# Mutating a nanobody against a Flavobacterium response regulator

Our target was a response regulator receiver domain-containing protein from Flavobacterium.

Target sequence: MKNIYFADDDPDDREIFAEIFYEMFPLAGLRLFENGKALMEALSVKPDPLPDLILLDLQMPLKDGFECLKEIRSCSEDIKDIRVIIFSTSGNPRTMERAFGMGADFYAVKPVSYSDLKFLIRRVMEIDWKDPHAGHGFLLS

Starting nanobody, numbered sequentially along the chain: QLQLVESGGGLVQAGGSMRLSCAASRNIEYARLGWHRQAPGKQRELVAKINEVSTDYADSVKGRFTISRDNTKNTVYLQMNSLKVEDTAVYYCAASVYYLIDPYWGQGTQVTVSS

Structure prediction before any mutation:
Amino acid sequence: MKNIYFADDDPDDREIFAEIFYEMFPLAGLRLFENGKALMEALSVKPDPLPDLILLDLQMPLKDGFECLKEIRSCSEDIKDIRVIIFSTSGNPRTMERAFGMGADFYAVKPVSYSDLKFLIRRVMEIDWKDPHAGHGFLLS
Amino acid sequence: QLQLVESGGGLVQAGGSMRLSCAASRNIEYARLGWHRQAPGKQRELVAKINEVSTDYADSVKGRFTISRDNTKNTVYLQMNSLKVEDTAVYYCAASVYYLIDPYWGQGTQVTVSS
Repeated sequence: MKNIYFADDDPDDREIFAEIFYEMFPLAGLRLFENGKALMEALSVKPDPLPDLILLDLQMPLKDGFECLKEIRSCSEDIKDIRVIIFSTSGNPRTMERAFGMGADFYAVKPVSYSDLKFLIRRVMEIDWKDPHAGHGFLLS
Repeated sequence: QLQLVESGGGLVQAGGSMRLSCAASRNIEYARLGWHRQAPGKQRELVAKINEVSTDYADSVKGRFTISRDNTKNTVYLQMNSLKVEDTAVYYCAASVYYLIDPYWGQGTQVTVSS
């Protein structure tokens, strides 16, 4: 059973993601955070279990996604190895390059349509973290 | 294309130290960099890796090896201390970039640790 953290400051993005996620994966766990500070506070208590995956928006108040990524990767071995997918409206190559260099596992550009978002969520949940290199580039499409 | 050239290998006595260098042909600030090694008859294995925010090491080298980088020289280093005969291998520099699946590799440098 997968346990997912999703941090995003847009309430519409959180709502539609959660709607699709629960419909497709009713037995999986999902925890939503409205900003990076709330996410990092939740991680600082070393929850048991830790999330299997963090979906992380870049532009958030109080603590942005790059700040969160840096802190996660600077933590103790348990937290520093949590899988992180950047989930952002930005398709800028410079932004993707920076996320890669800071240790994100994948980068996803937020789709504009419901059906594309549903497909992306399925693809994310189907990643085989034992063998992610099976033709998968850094950018999830 | 990114080219990687390793240097600094050679023969060293057990217990000794050696520093490997890997010069990159262009900027490596946002690349993921690493050292791998391949002993005779063995598969290539990760030794150390470094990105913008963290380093990580194989258990067999923790406390003995240090990876570092100098972005102004486009160079990544492997400082190897307390060398053991088991560290004998060809050492390869690797660099990964976000737009390619496979990393760039250097040609390797031989490290031989004598007892």

All structures came from modelling, and the effects on binding were predicted from those structures rather than measured.

## S54R/Y98W

We began with two binder mutations, S54R in the CDR2 loop and Y98W in CDR3, and the predicted effect was positive. Ser54 had only grazed the target's Arg73. Arg54 formed a salt bridge with target Asp81 and a hydrogen bond to the backbone of Lys80, although it lay against the like charges of Arg73 and Lys80.

Tyr98 had rested on target Met96, Glu97, Phe100 and Phe138, and the larger tryptophan extended that mostly hydrophobic contact to Pro93. Either mutation could have supplied the gain. Both went into the new parent, our best design so far.

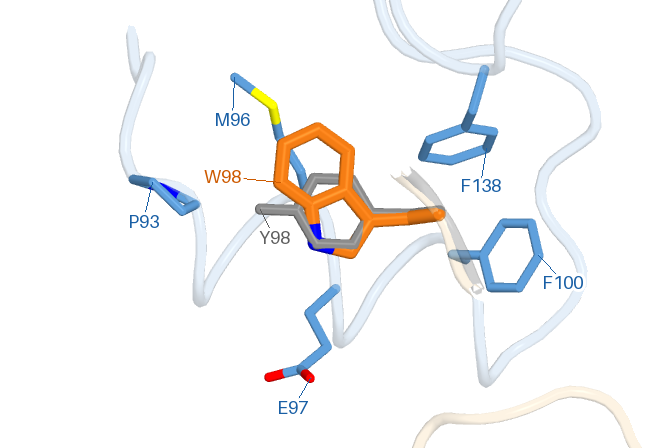
Y98W beside target Pro93, Met96, Glu97, Phe100 and Phe138, with the old side chain gray, the new one orange and target residues blue. Each close-up shows one of several predicted models, with close polar atoms joined by dashes; the text goes by what most predictions agree on, which may be fewer bonds.

## R32K/I101L

Next came R32K in CDR1 with I101L in CDR3, a design predicted to bind far worse. In the parent, Arg32 hydrogen-bonded to the backbone of target Phe100 and Ala104, while Ile101 lay against target Gly135 and His136. The mutant could not be placed reliably on the target, so we had no new contacts to inspect. Both swaps looked conservative, and we could not divide the blame between them.

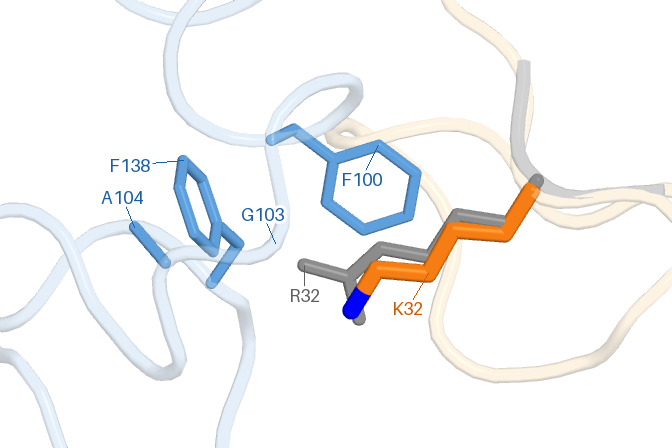
R32K near target Phe100, Gly103, Ala104 and Phe138.

## I101R

Back on the parent, I101R made the modelled interaction weaker. Arginine still touched the target's His136 but lost isoleucine's contact with Gly135. A compact hydrophobic side chain probably fitted this target loop better than a long, charged one, and Ile101 stayed.

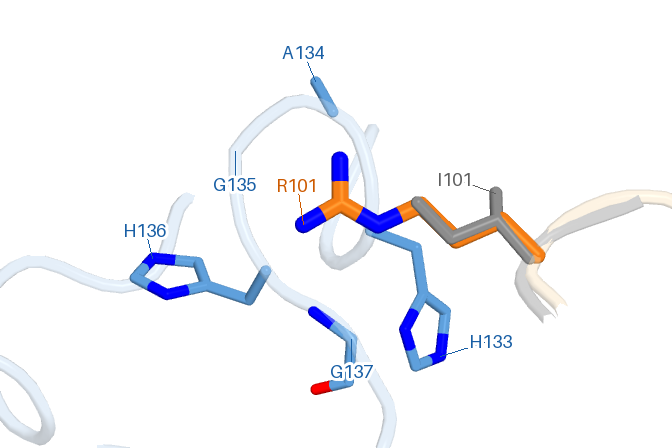
I101R beside the target loop from His133 to Gly137.

## V97T

V97T, in CDR3, was predicted to diminish binding. Valine and the similarly shaped but polar threonine both only brushed target Phe100, and the differences appeared elsewhere. The binder's Ser96 lost its contact with Phe100, and its Ile101 traded target His136 for His133 and Phe138. This suggested an indirect effect on how CDR3 sat. The parent kept valine.

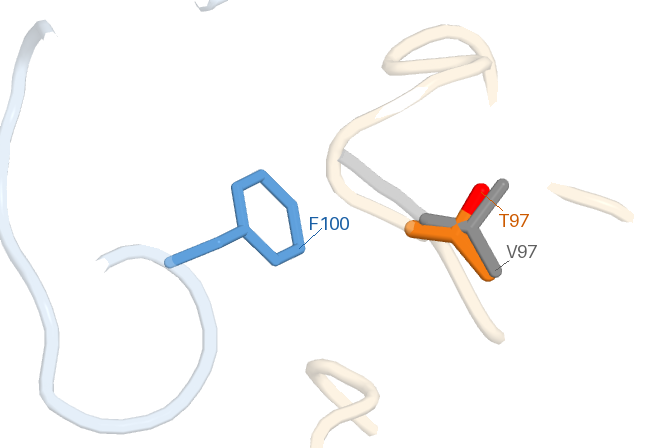
V97T next to target Phe100.

## E52V

With E52V in CDR2, the modelled interaction got stronger. Glu52 had made a backbone-to-backbone hydrogen bond with target Gly101 and leaned on Met102. Valine preserved both and also settled against Gly101. A backbone bond does not require a charged side chain, and a small hydrophobic group plausibly suited this nonpolar spot better. This design became the parent.

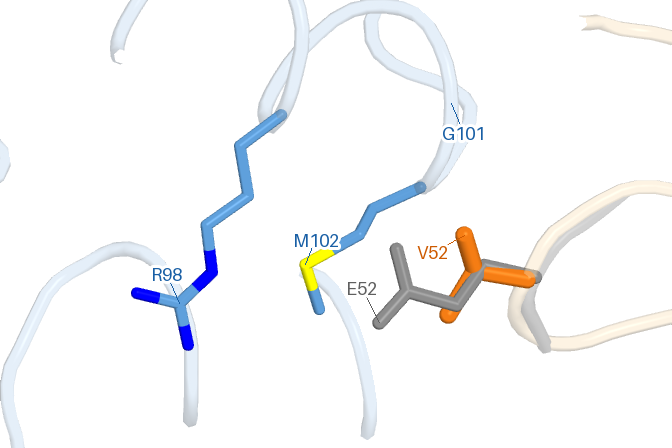
E52V with target Arg98, Gly101 and Met102.

## Y30P/V97R

Combining Y30P in CDR1 with V97R in CDR3 had a strongly negative predicted effect. Tyr30 had lain across Glu97 and Arg98 on a target helix, whereas proline reached only Glu97. The binder's new Arg97 gained a salt bridge to that same glutamate, yet the pair was dropped. Losing the aromatic ring, constraining the backbone with proline or disturbing CDR3 could each have contributed.

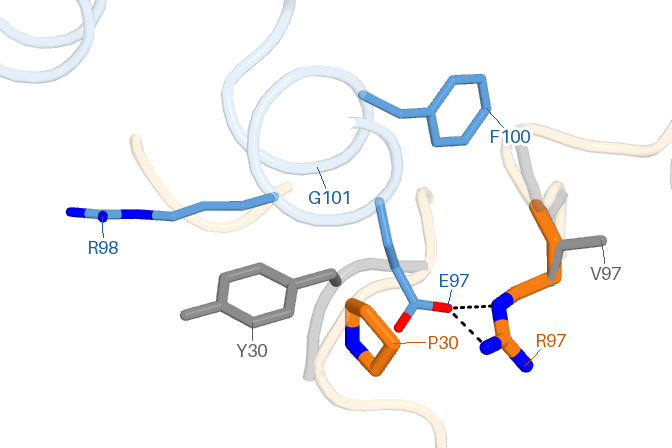
Y30P/V97R around target Glu97, Arg98, Phe100 and Gly101.

## R32Y

The design carrying R32Y alone was predicted to bind much worse. Tyrosine maintained contact with target Phe100, but the hydrogen bonds to the backbone of Phe100 and Ala104 disappeared. Arginine's guanidinium group is well suited to donating bonds to backbone carbonyls, so its geometry probably mattered here. That reading also fitted the earlier design containing lysine. Arg32 was retained.

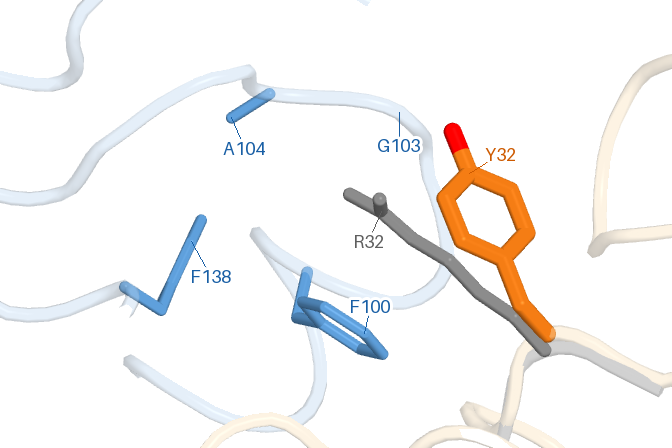
R32Y facing target Phe100, Gly103, Ala104 and Phe138.

## V97M/W98Y

Two CDR3 mutations, V97M/W98Y, left predicted binding essentially unchanged. Met97 only skimmed target Glu97 and Phe100, and the restored Tyr98 touched the same target residues as tryptophan, this time including Pro93. Either ring therefore seemed able to cover the patch, a reason for caution about crediting the first gain to tryptophan alone. The parent stayed as it was.

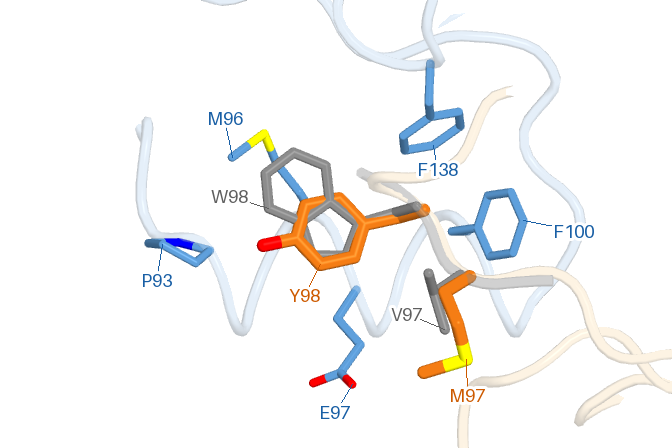
V97M/W98Y against target Pro93, Met96, Glu97, Phe100 and Phe138.

## Y30F

For Y30F, the predicted effect was neutral. Phenylalanine lay along target Glu97 and Arg98 just as tyrosine had. Since the mutation removed only the hydroxyl, the ring appeared to do the useful work, perhaps by covering the nonpolar stretches of those charged side chains. With no gain, Tyr30 remained.

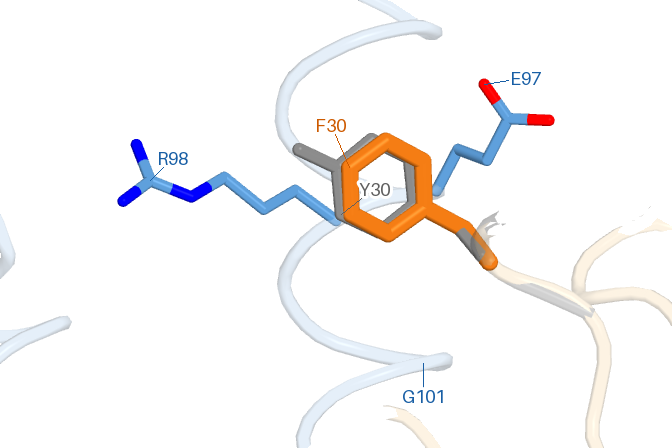
Y30F alongside target Glu97, Arg98 and Gly101.

## Y30W/R54Y

Y30W/R54Y was predicted to bind about as well as the parent. Trp30 held on to target Glu97 and Arg98 and spread to Gly101 and Met102. Tyr54 rested against target Arg73 and Lys80, giving up both arginine's salt bridge to Asp81 and its like-charge encounter with Lys80. Gains and losses may have cancelled, or both mutations may have mattered little. Neither was carried forward.

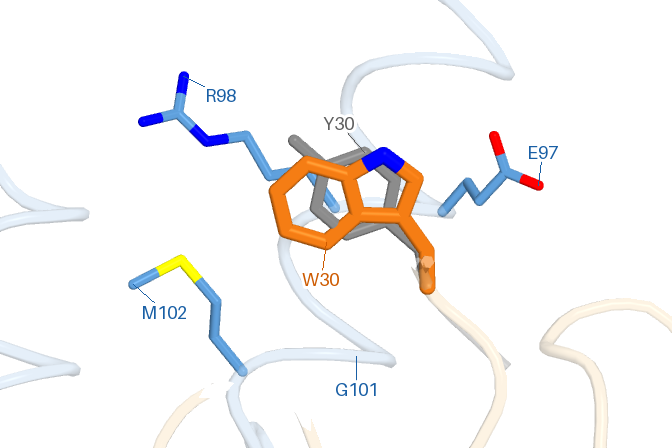
Y30W with target Glu97, Arg98, Gly101 and Met102.

## N51S

Shortening a CDR2 side chain with N51S weakened the modelled interaction. Asparagine had fitted against target Gly101, which serine scarcely reached. The binder's Arg54 also slipped off target Lys80, so Asn51 may have helped position its own loop as well as touching the target. It stayed in the parent.

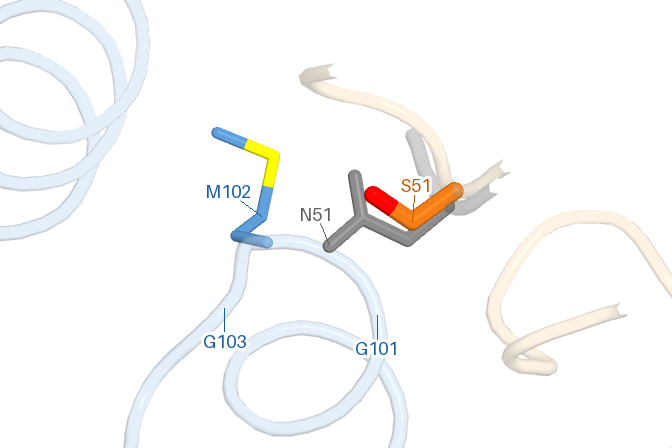
N51S near target Gly101, Met102 and Gly103.

## Y30T

Y30T was predicted to diminish binding sharply. Threonine touched target Glu97 and even gained a hydrogen bond to it, but lost the contact with Arg98. Set beside the tolerated phenylalanine, this suggested that a broad aromatic surface was worth more here than an added polar bond. We kept Tyr30.

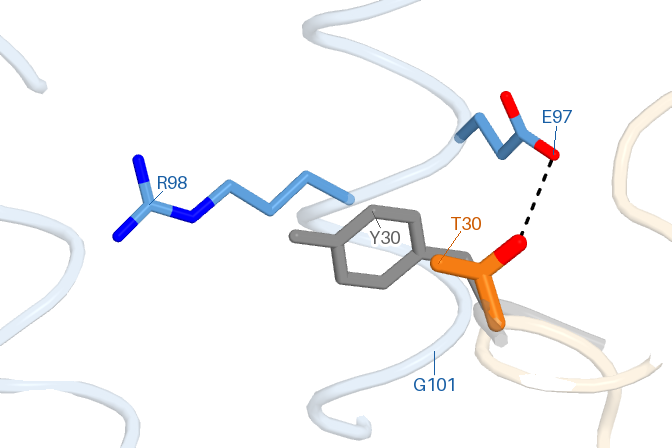
Y30T beside target Glu97, Arg98 and Gly101.

## R54E

Reversing a charge in CDR2 with R54E was predicted to boost binding. In the parent, Arg54 paired with target Asp81 but also pressed against the positive Lys80. Glutamate gave up those contacts and lay against target Arg73. No salt bridge appeared in their place, so the gain may have come from relieving repulsion and placing a negative charge near basic residues. Glu54 entered the parent.

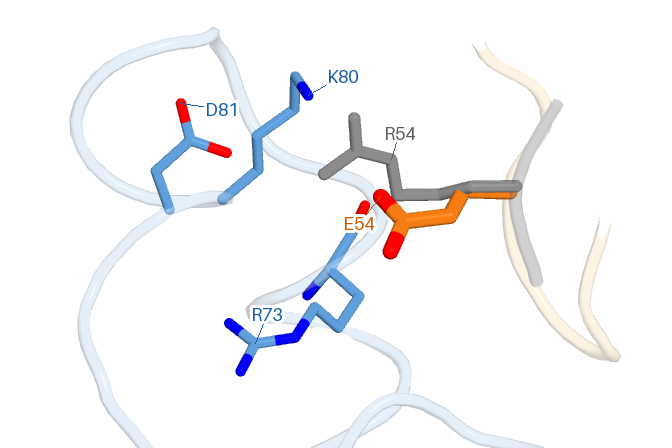
R54E among target Arg73, Lys80 and Asp81.

## E54D

With E54D, the design was predicted to bind worse than this new parent. Aspartate, one methylene shorter, formed a salt bridge with target Lys80 but lost glutamate's contact with Arg73. Negative charge alone was apparently insufficient, and the reach of the side chain may have mattered too. Glu54 stayed.

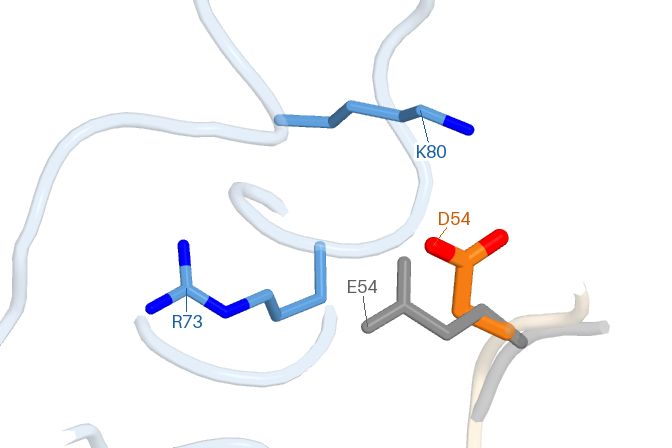
E54D with target Arg73 and Lys80.

## V53E

One position earlier in CDR2, V53E made the modelled interaction far weaker. Valine had nestled against target Lys70, Arg73 and Met102. Glutamate still touched the basic residues and added a hydrogen bond to target Ser74, but lost Met102. Despite the nearby positive charges, this site seemed to favor a hydrophobic group between the methionine and the carbon chains of lysine and arginine. The mutation was discarded.

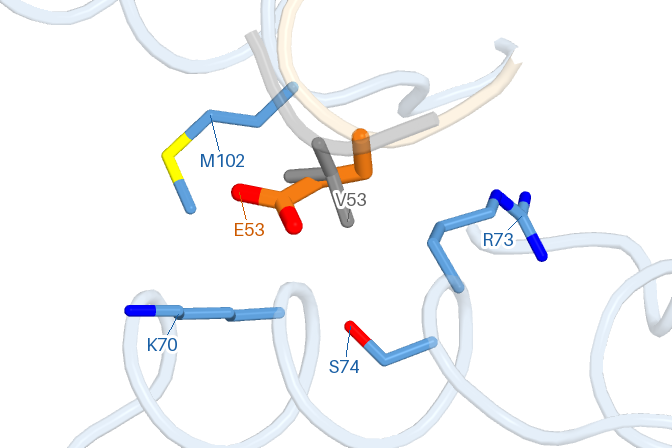
V53E among target Lys70, Arg73, Ser74 and Met102.

## Y30F/N51T

The predicted effect of Y30F/N51T was negative. Phe30 kept target Glu97 and Arg98 and gained contact with Gly101, including a backbone hydrogen bond, while Thr51 hardly met that glycine. Along CDR2, Val52 lost its backbone bond to Gly101 and its contact with target Met102, and Glu54 came away from target Arg73. Because Y30F alone had been neutral on an earlier parent, N51T was the likelier cause, though it was never tested alone. Neither was kept.

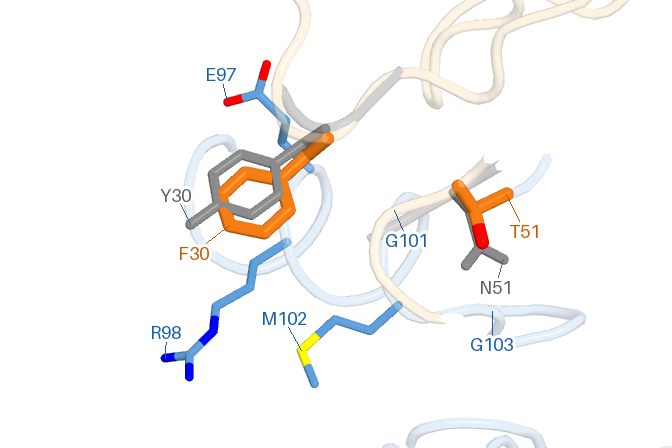
Y30F/N51T near target Glu97, Arg98, Gly101, Met102 and Gly103.

## V97T with Val52 and Glu54

V97T returned on the parent that now held Val52 and Glu54, and it was again predicted to bind worse. Threonine, like valine, made only glancing contact with target Phe100. Once more the binder's Ser96 lost Phe100, and its Ile101 left target His136 and met His133. The repetition supported the idea that position 97 influenced the placement of CDR3, and valine remained.

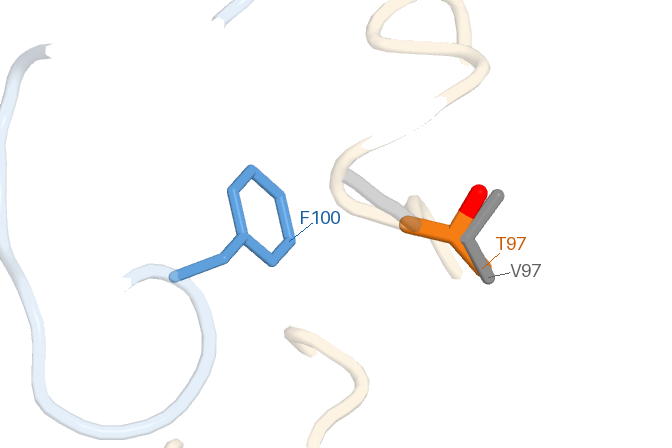
V97T beside target Phe100.

## W98T

W98T brought a large drop in predicted binding. Threonine still reached target Glu97, Phe100 and Phe138 but no longer touched Pro93 or Met96, and the binder's Ile101 lost target His136. A small polar residue probably could not fill the surface that tryptophan or tyrosine had covered. The parent kept Trp98.

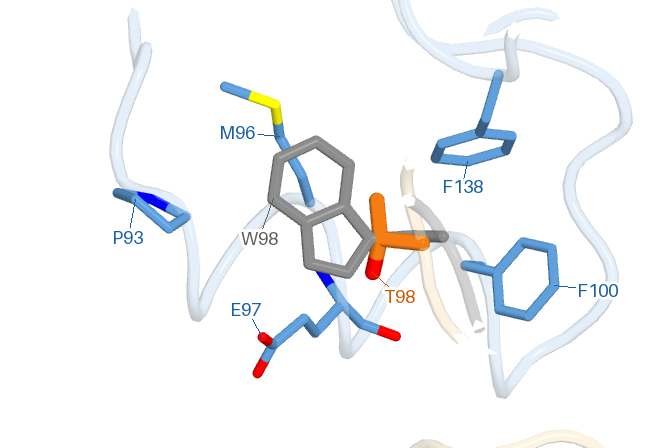
W98T facing target Pro93, Met96, Glu97, Phe100 and Phe138.

## E52V/S54E/Y98W

The best design overall was the one produced by R54E. It differed from the starting nanobody by E52V/S54E/Y98W and was predicted to bind far better, with a confidently modelled interface.

Final sequence: QLQLVESGGGLVQAGGSMRLSCAASRNIEYARLGWHRQAPGKQRELVAKINVVETDYADSVKGRFTISRDNTKNTVYLQMNSLKVEDTAVYYCAASVWYLIDPYWGQGTQVTVSS

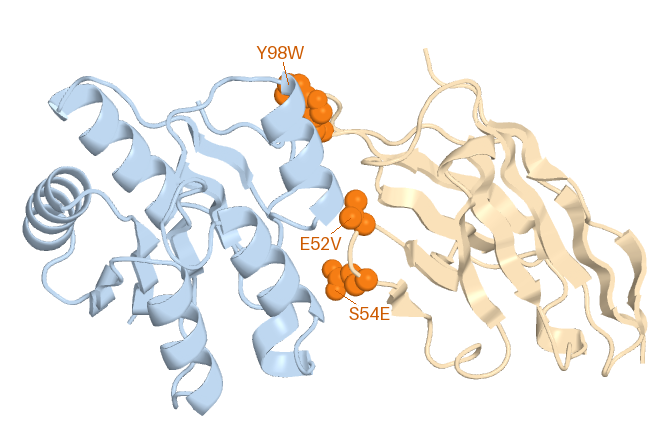
The whole final complex, with the target pale blue, the binder pale orange and the E52V/S54E/Y98W side chains as orange spheres.

So what did this target want from a binder? In CDR1, the predictions favored an aromatic ring at position 30, across target Glu97 and Arg98, and arginine at 32, bonded to the backbone of target Phe100 and Ala104.

In CDR2, they favored asparagine at 51 against target Gly101, followed by small hydrophobic residues at 52 and 53 around target Met102. At 54, glutamate beside target Arg73 did better than arginine or aspartate.

In CDR3, they favored a large aromatic residue at 98, covering the target patch around Met96, Phe100 and Phe138, and isoleucine at 101 against target Gly135 and His136. Valine at 97 was preferred to threonine, apparently because it helped keep the binder's Ser96 and Ile101 in place.

The predictions argued against replacing Arg32 or Asn51, swapping the rings at 30 and 98 for small residues, and putting glutamate at 53 or arginine at 101. Above all, they warned against trading a close fit for a new hydrogen bond or salt bridge: Y30T, V53E and E54D each made that trade, and each was predicted to bind worse.